# Refining a minibinder against a phage tail assembly chaperone

The starting design is a 94-residue minibinder that lays two helices against its target, a tail assembly chaperone from an unclassified Caudoviricetes phage. Nothing here was measured: structures and outcomes alike are computed predictions.

Target sequence: MPKHTLAKEFSFEDQKITEINLDLDSLTGRDISEVKRQWAAEGNFSPMPSTDVDFCAMLAAKASNLPIELIQALPAKEYTKIAQAVSNFFERIGLKVADPSKEVRSAALNLARARTYTPIPYWMTMPLVELIDFLSDIQEAERKKPK

Starting binder: SNPYAQYFPEPQDAANFAIYKPVADRYIRRGRRLRRDFDAADPDDRREMRRLYRRARRLIRRLISFLEQFRSFWLSAGQPENAEELRREIARLR

Folding the sequences together gives this model.
């Protein structure tokens, strides 16, 4: 679990904070969808949300199980570093794309159709890293099928 | 020392709760301030009333988002009764 250690102890509402635990590997397609909805409702738009600092910061709040209000109160350098960690995670798992929420929903649909008795909500609650691994396994199996 | 440590088996959950609680208290204060501003406003001042309604919509949206996060925290902390209470509060706000 990646740990982000703050350069200086940070005080938030009389609480002393020295580190933020980003469990990025626990993020799910539902998390992306919820953040996209909330982020868009605030009037935000980006052609590539996975590089948007504010979008990534909202996902960091989910990954750390901390309120977004704490993340938004951090010094700008820390805020940017945390958002960059999320953006780097998207690059690592291949979701640094124009619409990561759509890509995850498309993957969930394909897996639901390929695995006939497993509904889309199951795939949408799966950690993204596991979902991507399953998708890769299915694609590999389809390549090897006789014609 | 964390004053909530006795209520959470996992130390990280107590630490996270210590951050969620003052944010919840801040939302309560903001709601009370907004109510006072509505009570003081001239209902015939259309510009002021539009500003207050926009402010209320933003506050309610942010509060629902916060409560959804807080509900998820209670679930992750193994306290589903608290999470259910927040689900009911979210439903009332929508």
């Amino acid at each position: 679990m990646p740990k982000h250690t703050l350069a200086k102890e940070f005080s938030f509402e009389d609480q002393k904070i020295t580190e933020i635990n980003l469990d990025l590997d626990s993020l799910t397609g539902r998390d992306i969808s919820e953040v996209k909805r909330q982020w868009a409702a605030e009037g935000n738009f980006s052609p590539m949300p996975s590089t948007d600092v504010d979008f990534c910061a909202m996902l960091a709040a989910k990954a750390s199980n901390l309120p977004i209000e704490l993340i938004q109160a951090l010094p700008a350098k820390e805020y940017t570093k945390i958002a960059q960690a999320v953006s780097n995670f998207f690059e690592r798992i291949g979701l640094k794309v124009a619409d990561p929420s759509k890509e995850v929903r498309s993957a969930a649909l394909n897996l639901a159709r390929a695995r006939t008795y497993t509904p889309i909500p199951y795939w949408m609650t799966m950690p993204l890293v596991e979902l991507i691994d399953f998708l890769s396994d299915i694609q590999e199996a389809e390549r090897k099928k006789p014609k | 020392s964390n004053p909530y440590a006795q209520y959470f088996p996992e130390p990280q959950d107590a630490a996270n709760f210590a951050i969620y609680k003052p944010v919840a208290d801040r939302y309560i204060r903001r709601g009370r301030r907004l109510r006072r501003d509505f009570d003081a406003a001239d209902p015939d001042d259309r510009r002021e009333m539009r500003r207050l309604y926009r402010r209320a919509r933003r506050l309610i949206r942010r509060l629902i988002s916060f409560l959804e996060q807080f509900r998820s925290f209670w679930l992750s902390a193994g306290q589903p009764e608290n999470a259910e209470e927040l689900r009911r509060e979210i439903a009332r706000l929508r």

Helix 1 of the binder rests Ile19, Tyr20 and Val23 on a mostly nonpolar target patch that includes Phe12, Ile17, Leu66, Pro67 and Leu70. Helix 2 also reaches the target's Pro67 and makes polar contacts with its Arg37, Gln38 and Asn65. Each step changes the best binder so far, called the parent sequence, and is compared with it.

## Around the target's Pro67

Step 1 is Y20V, and we'd expect binding to be much weaker than the parent sequence's. The binder's Tyr20 lies along the target's loop from Asn65 to Pro67 and hydrogen-bonds to the backbone and side chain of Asn65. With valine, the binder cannot be placed reliably, probably because this short side chain can neither span the loop nor form hydrogen bonds.

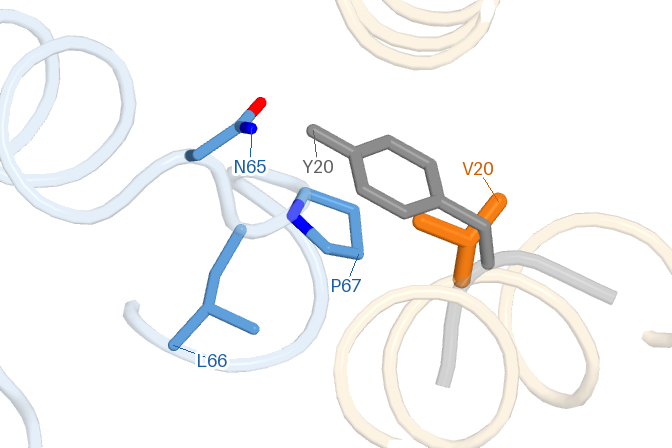
Y20V laid onto the parent's pose, with the old side chain in gray, the new one in orange and the target's Asn65, Leu66 and Pro67 in blue. The close-ups each come from a single predicted structure, whose polar contacts are dashed; the discussion ignores those that don't recur across predictions.

In step 2, V23Q, the predicted affinity declines sharply. The binder's Val23 nestles against the target's Phe12, Pro67 and Glu69, whereas the variant has no dependable docking position. Glutamine is likely too long and polar for this spot.

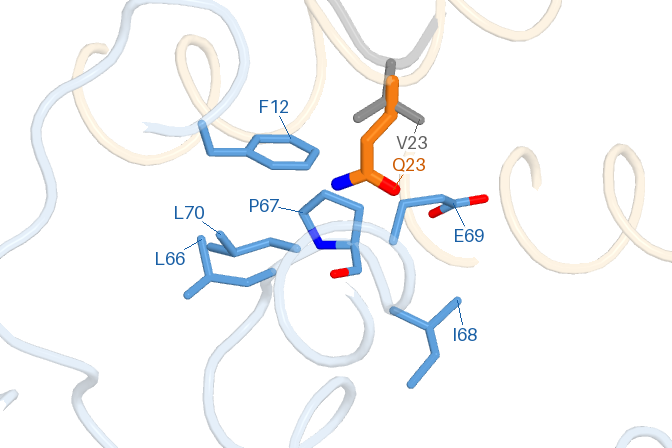
V23Q laid onto the parent's pose, near the target's Phe12, Pro67 and Glu69.

Step 3 pairs Y20Q with Q69L, and the modelled grip is far looser than before. The binder gives up the Tyr20 ring and, on helix 2, the Gln69 amide that hydrogen-bonds to the target's backbone at Leu66 and Ile68. No convincing complex emerges, and either loss could be responsible.

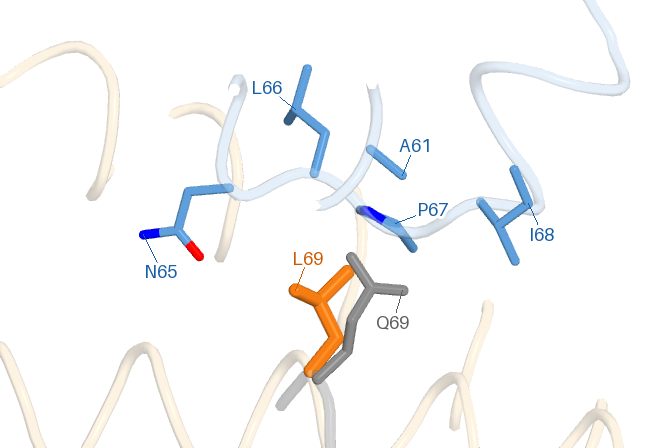
Q69L laid onto the parent's pose, near the target's Leu66, Pro67 and Ile68.

My read on step 4, F66Y, is a predicted loss in affinity. On helix 2, the binder's Phe66 presses against the target's Pro67, but tyrosine only grazes Pro67 and Glu69. The added hydroxyl may keep the ring from settling on the nonpolar proline.

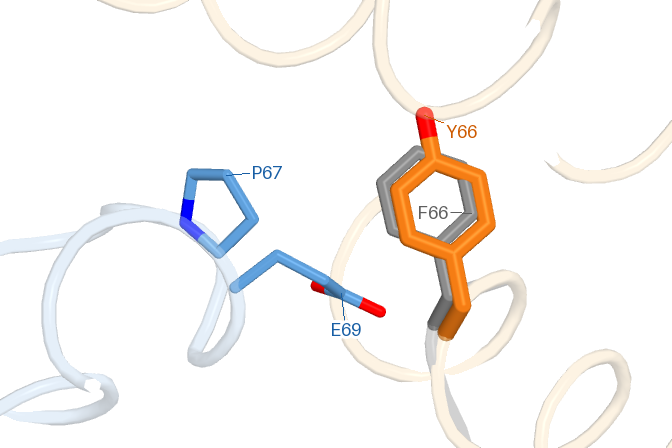
F66Y beside the target's Pro67 and Glu69.

Step 5 combines N16P, I19M and Q69E, and the computed binding outlook is strongly negative. In the parent sequence, Asn16 and Gln69 hydrogen-bond to the target's backbone while Ile19 sits in the nonpolar patch. The variant's placement is uncertain, so its contacts cannot single out a cause. Proline may distort helix 1, and glutamate cannot donate hydrogen bonds as glutamine does.

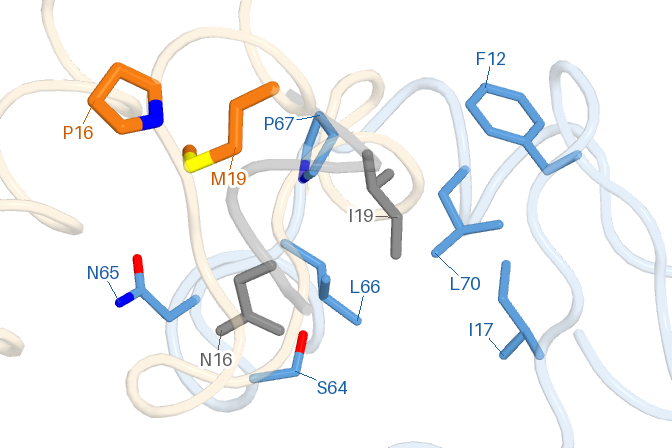
I19M and N16P laid onto the parent's pose, near the target's Phe12, Ile17, Asn65 and Leu66.

## The target's Asn65 loop and the polar rim

Step 6 brings Y20N, S65A and E68V, which together are predicted to hurt binding badly. Besides the Tyr20 ring, the binder loses the helix 2 groups that hydrogen-bond to the target's Gln38 and form a salt bridge with its Arg37. No clear binding mode remains, and the blame cannot be divided among the changes.

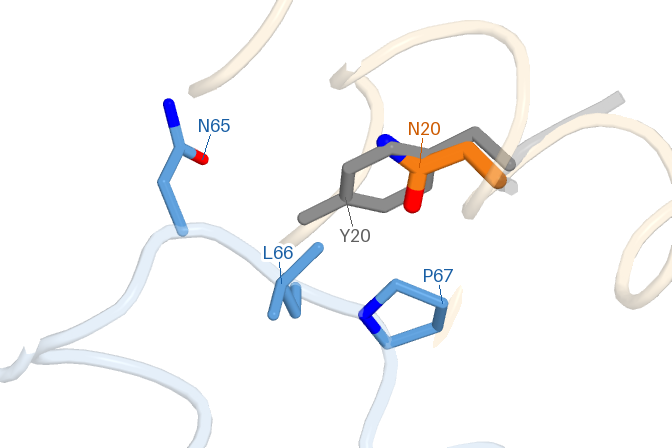
Y20N laid onto the parent's pose, beside the target's Asn65, Leu66 and Pro67.

For step 7, with N16D, R61Y and S65G, we'd expect much weaker binding. The parent sequence's Asn16, Arg61 and Ser65 touch the target's Asn65, Ala41 and Gln38, respectively, but the variant finds no trustworthy fit. Aspartate lacks asparagine's hydrogen-bond donor and glycine tends to loosen helices, so several explanations are plausible.

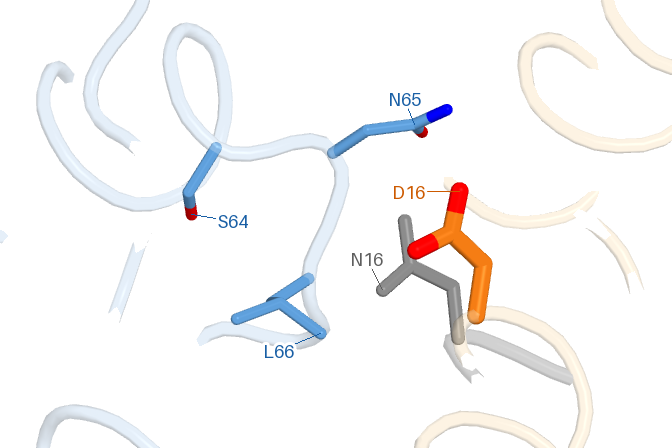
N16D laid onto the parent's pose, beside the target's Ser64, Asn65 and Leu66.

In step 8, R26Q with F73L, the computed affinity falls steeply. The binder's Arg26, on helix 1, forms a salt bridge with the target's Glu13, while its Phe73 only brushes the target's Asn65. The lost charge pair is a natural suspect, although the changes come together and the new complex is too uncertain to inspect.

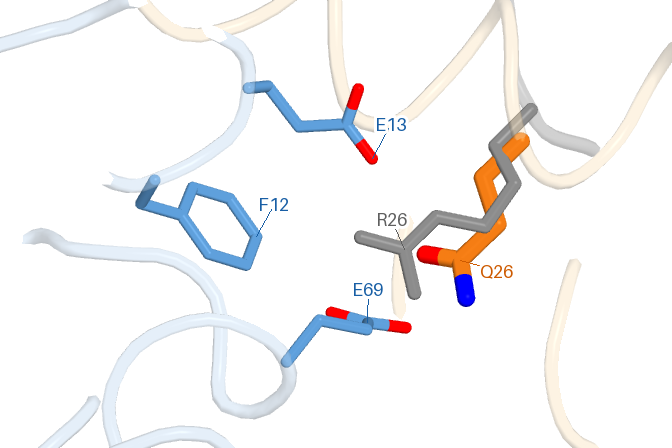
R26Q laid onto the parent's pose, near the target's Phe12, Glu13 and Glu69.

Step 9 is Y20W, and the predicted grip is tighter than before. Tryptophan still covers the target's loop from Asn65 to Pro67 and keeps the hydrogen bond to the Asn65 backbone, though not the one to its side chain. Elsewhere, the binder's Asn16 and Ser72 gain hydrogen bonds to the target's Ser64 backbone and Lys62, respectively. The binder's Arg61 leaves the target's Ala41, and its Gln69 leaves the target's Leu66 and Pro67.

Given the results with valine, glutamine and asparagine, the loop seems to prefer a broad ring that can donate a hydrogen bond. Y20W is the first change carried into the parent sequence.

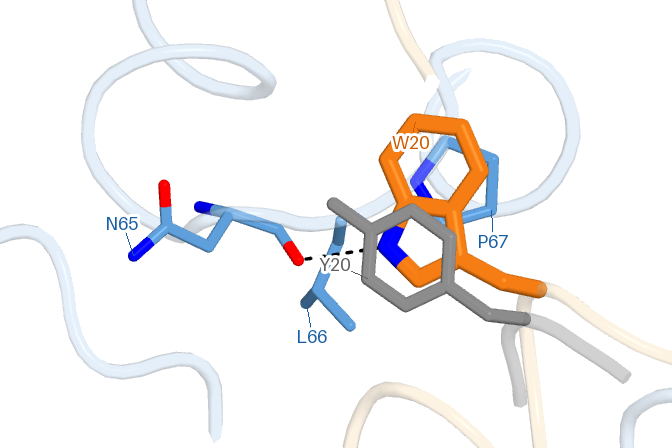
Y20W beside the target's Asn65, Leu66 and Pro67.

My read on step 10, with V23I, S72I and S76T, is a large predicted loss in affinity. The binder's Val23 sits in the nonpolar patch, and its Ser72 and Ser76 hydrogen-bond to the target's Lys62 and Asn65. The variant does not dock convincingly. Every replacement is bulkier and Ile72 has no hydroxyl, so crowding or a lost hydrogen bond could be the cause.

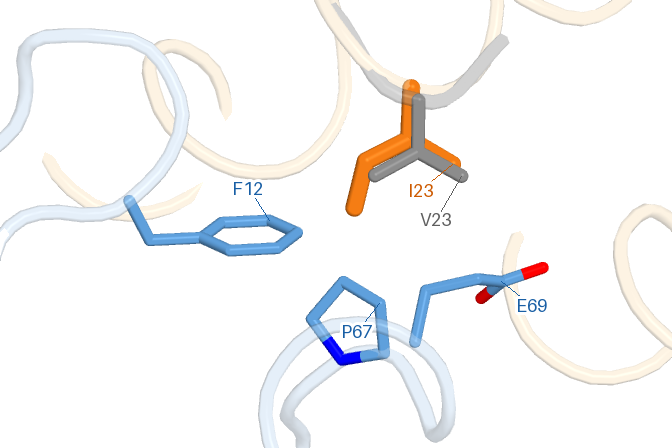
V23I near the target's Phe12, Pro67 and Glu69.

## The charged flanks

Step 11 joins P22A with S65R, and the computed binding outlook is positive. The binder's Ser65, which by now hydrogen-bonds to the target's Glu42, becomes an arginine that forms salt bridges with both Glu42 and Glu69. The binder's Ala22 touches the target's Glu13 as proline did. Its Arg26 now also leans on the target's Phe12, and its Gln69 switches hydrogen-bond partners from the target's Ile68 backbone to Gln38.

A long, positive side chain plausibly suits the two glutamates, and alanine generally fits a helix better than proline. Neither change is tested alone, and both are carried forward.

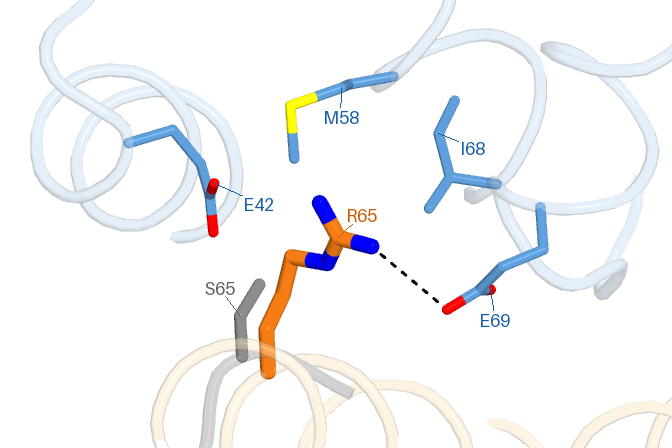
S65R with the target's Glu42, Met58, Ile68 and Glu69.

Step 12 brings R26F and E68L, which are predicted to hurt binding severely. The binder's Arg26 and Glu68 form salt bridges with the target's Glu13 and Arg37, respectively. With nonpolar replacements, the binder has no well-defined seat, suggesting that at least one of these charge pairs matters.

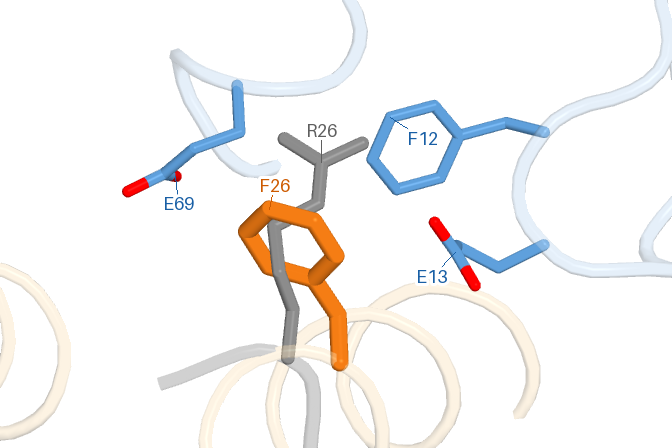
R26F near the target's Phe12, Glu13 and Glu69.

## The helix 1 face and positions outside the interface

For step 13, P9A with W74Y, we'd expect binding on par with the parent sequence's. Neither binder position, one in a loop and one on helix 2, touches the target consistently before or after. The binder shifts and its Glu68 gains a hydrogen bond to the target's Gln38, with no evident benefit. The parent sequence stays as it is.

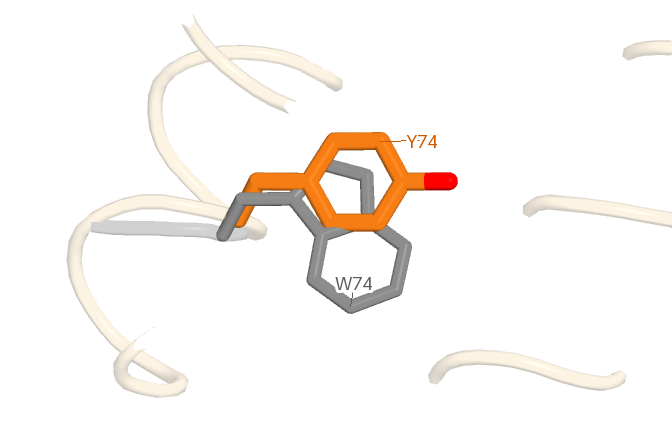
W74Y, with no target residue close enough to be drawn.

In step 14, I19M with Y27N, the predicted affinity declines. The binder's Met19 keeps most of isoleucine's contacts but misses the target's Phe12. Its Asn27, probably too short, loses tyrosine's hydrogen bond and packing with the target's Glu69. The binder also shifts, parting its Arg65 from the target's Glu69 and its Ser76 from the target's Asn65. Either change could be responsible, and neither is kept.

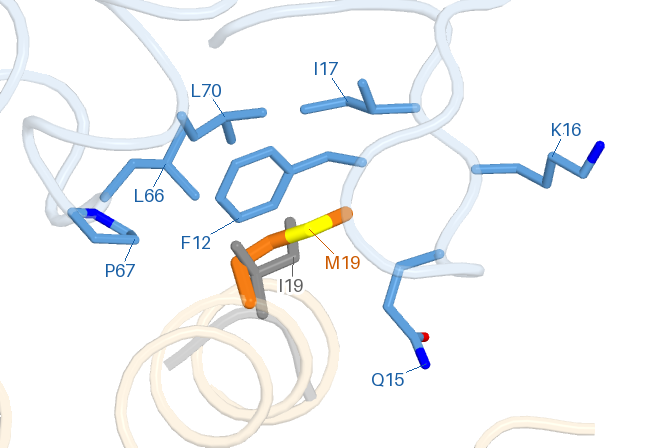
I19M among the target's Phe12, Ile17, Leu66, Pro67 and Leu70.

Step 15 combines I60V, L67K and W74Y, and the modelled grip is tighter than before. None of these helix 2 positions makes lasting contact with the target, before or after. The binder's Glu68 gains a hydrogen bond to the target's Gln38, but that bond and W74Y both appear in step 13 without a benefit. The contacts therefore do not explain the gain. All three changes are kept.

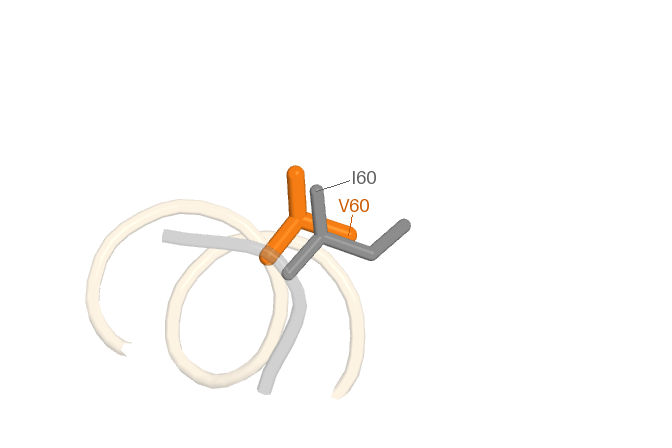
I60V, with no target residue close enough to be drawn.

## The interface as a whole

The best design comes from step 15 and carries Y20W, P22A, I60V, S65R, L67K and W74Y. It is predicted to bind far better than the starting design, and its interface is modelled with confidence.

Final binder: SNPYAQYFPEPQDAANFAIWKAVADRYIRRGRRLRRDFDAADPDDRREMRRLYRRARRLVRRLIRFKEQFRSFYLSAGQPENAEELRREIARLR

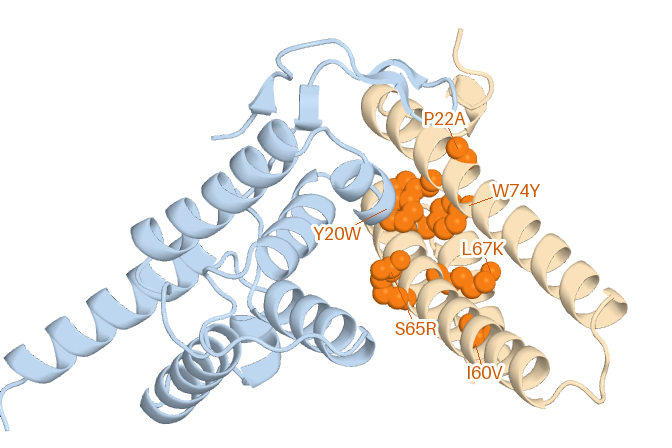
The final complex, with the target in pale blue, the binder in pale orange and the side chains that differ from the start as orange spheres.

The predictions favor a binder that fits closely around the target's Pro67. Single changes give the clearest evidence: binder position 20 wants a large aromatic hydrogen-bond donor, with tryptophan ahead of tyrosine, while valine beats glutamine at 23 and phenylalanine beats tyrosine at 66.

Evidence for the other positions comes from combined changes and is less direct. It favors keeping the binder's Ile19 in the nonpolar patch and hydrogen-bonding side chains at its Asn16, Tyr27, Gln69 and Ser76. It also favors complementary charges: the binder's Arg26 for the target's Glu13, its Arg65 for the target's Glu42 and Glu69, and its Glu68 for the target's Arg37. On these predictions, avoid shrinking the side chain at position 20, adding polar groups at 23 or 66, and trading the charged flanks for neutral residues.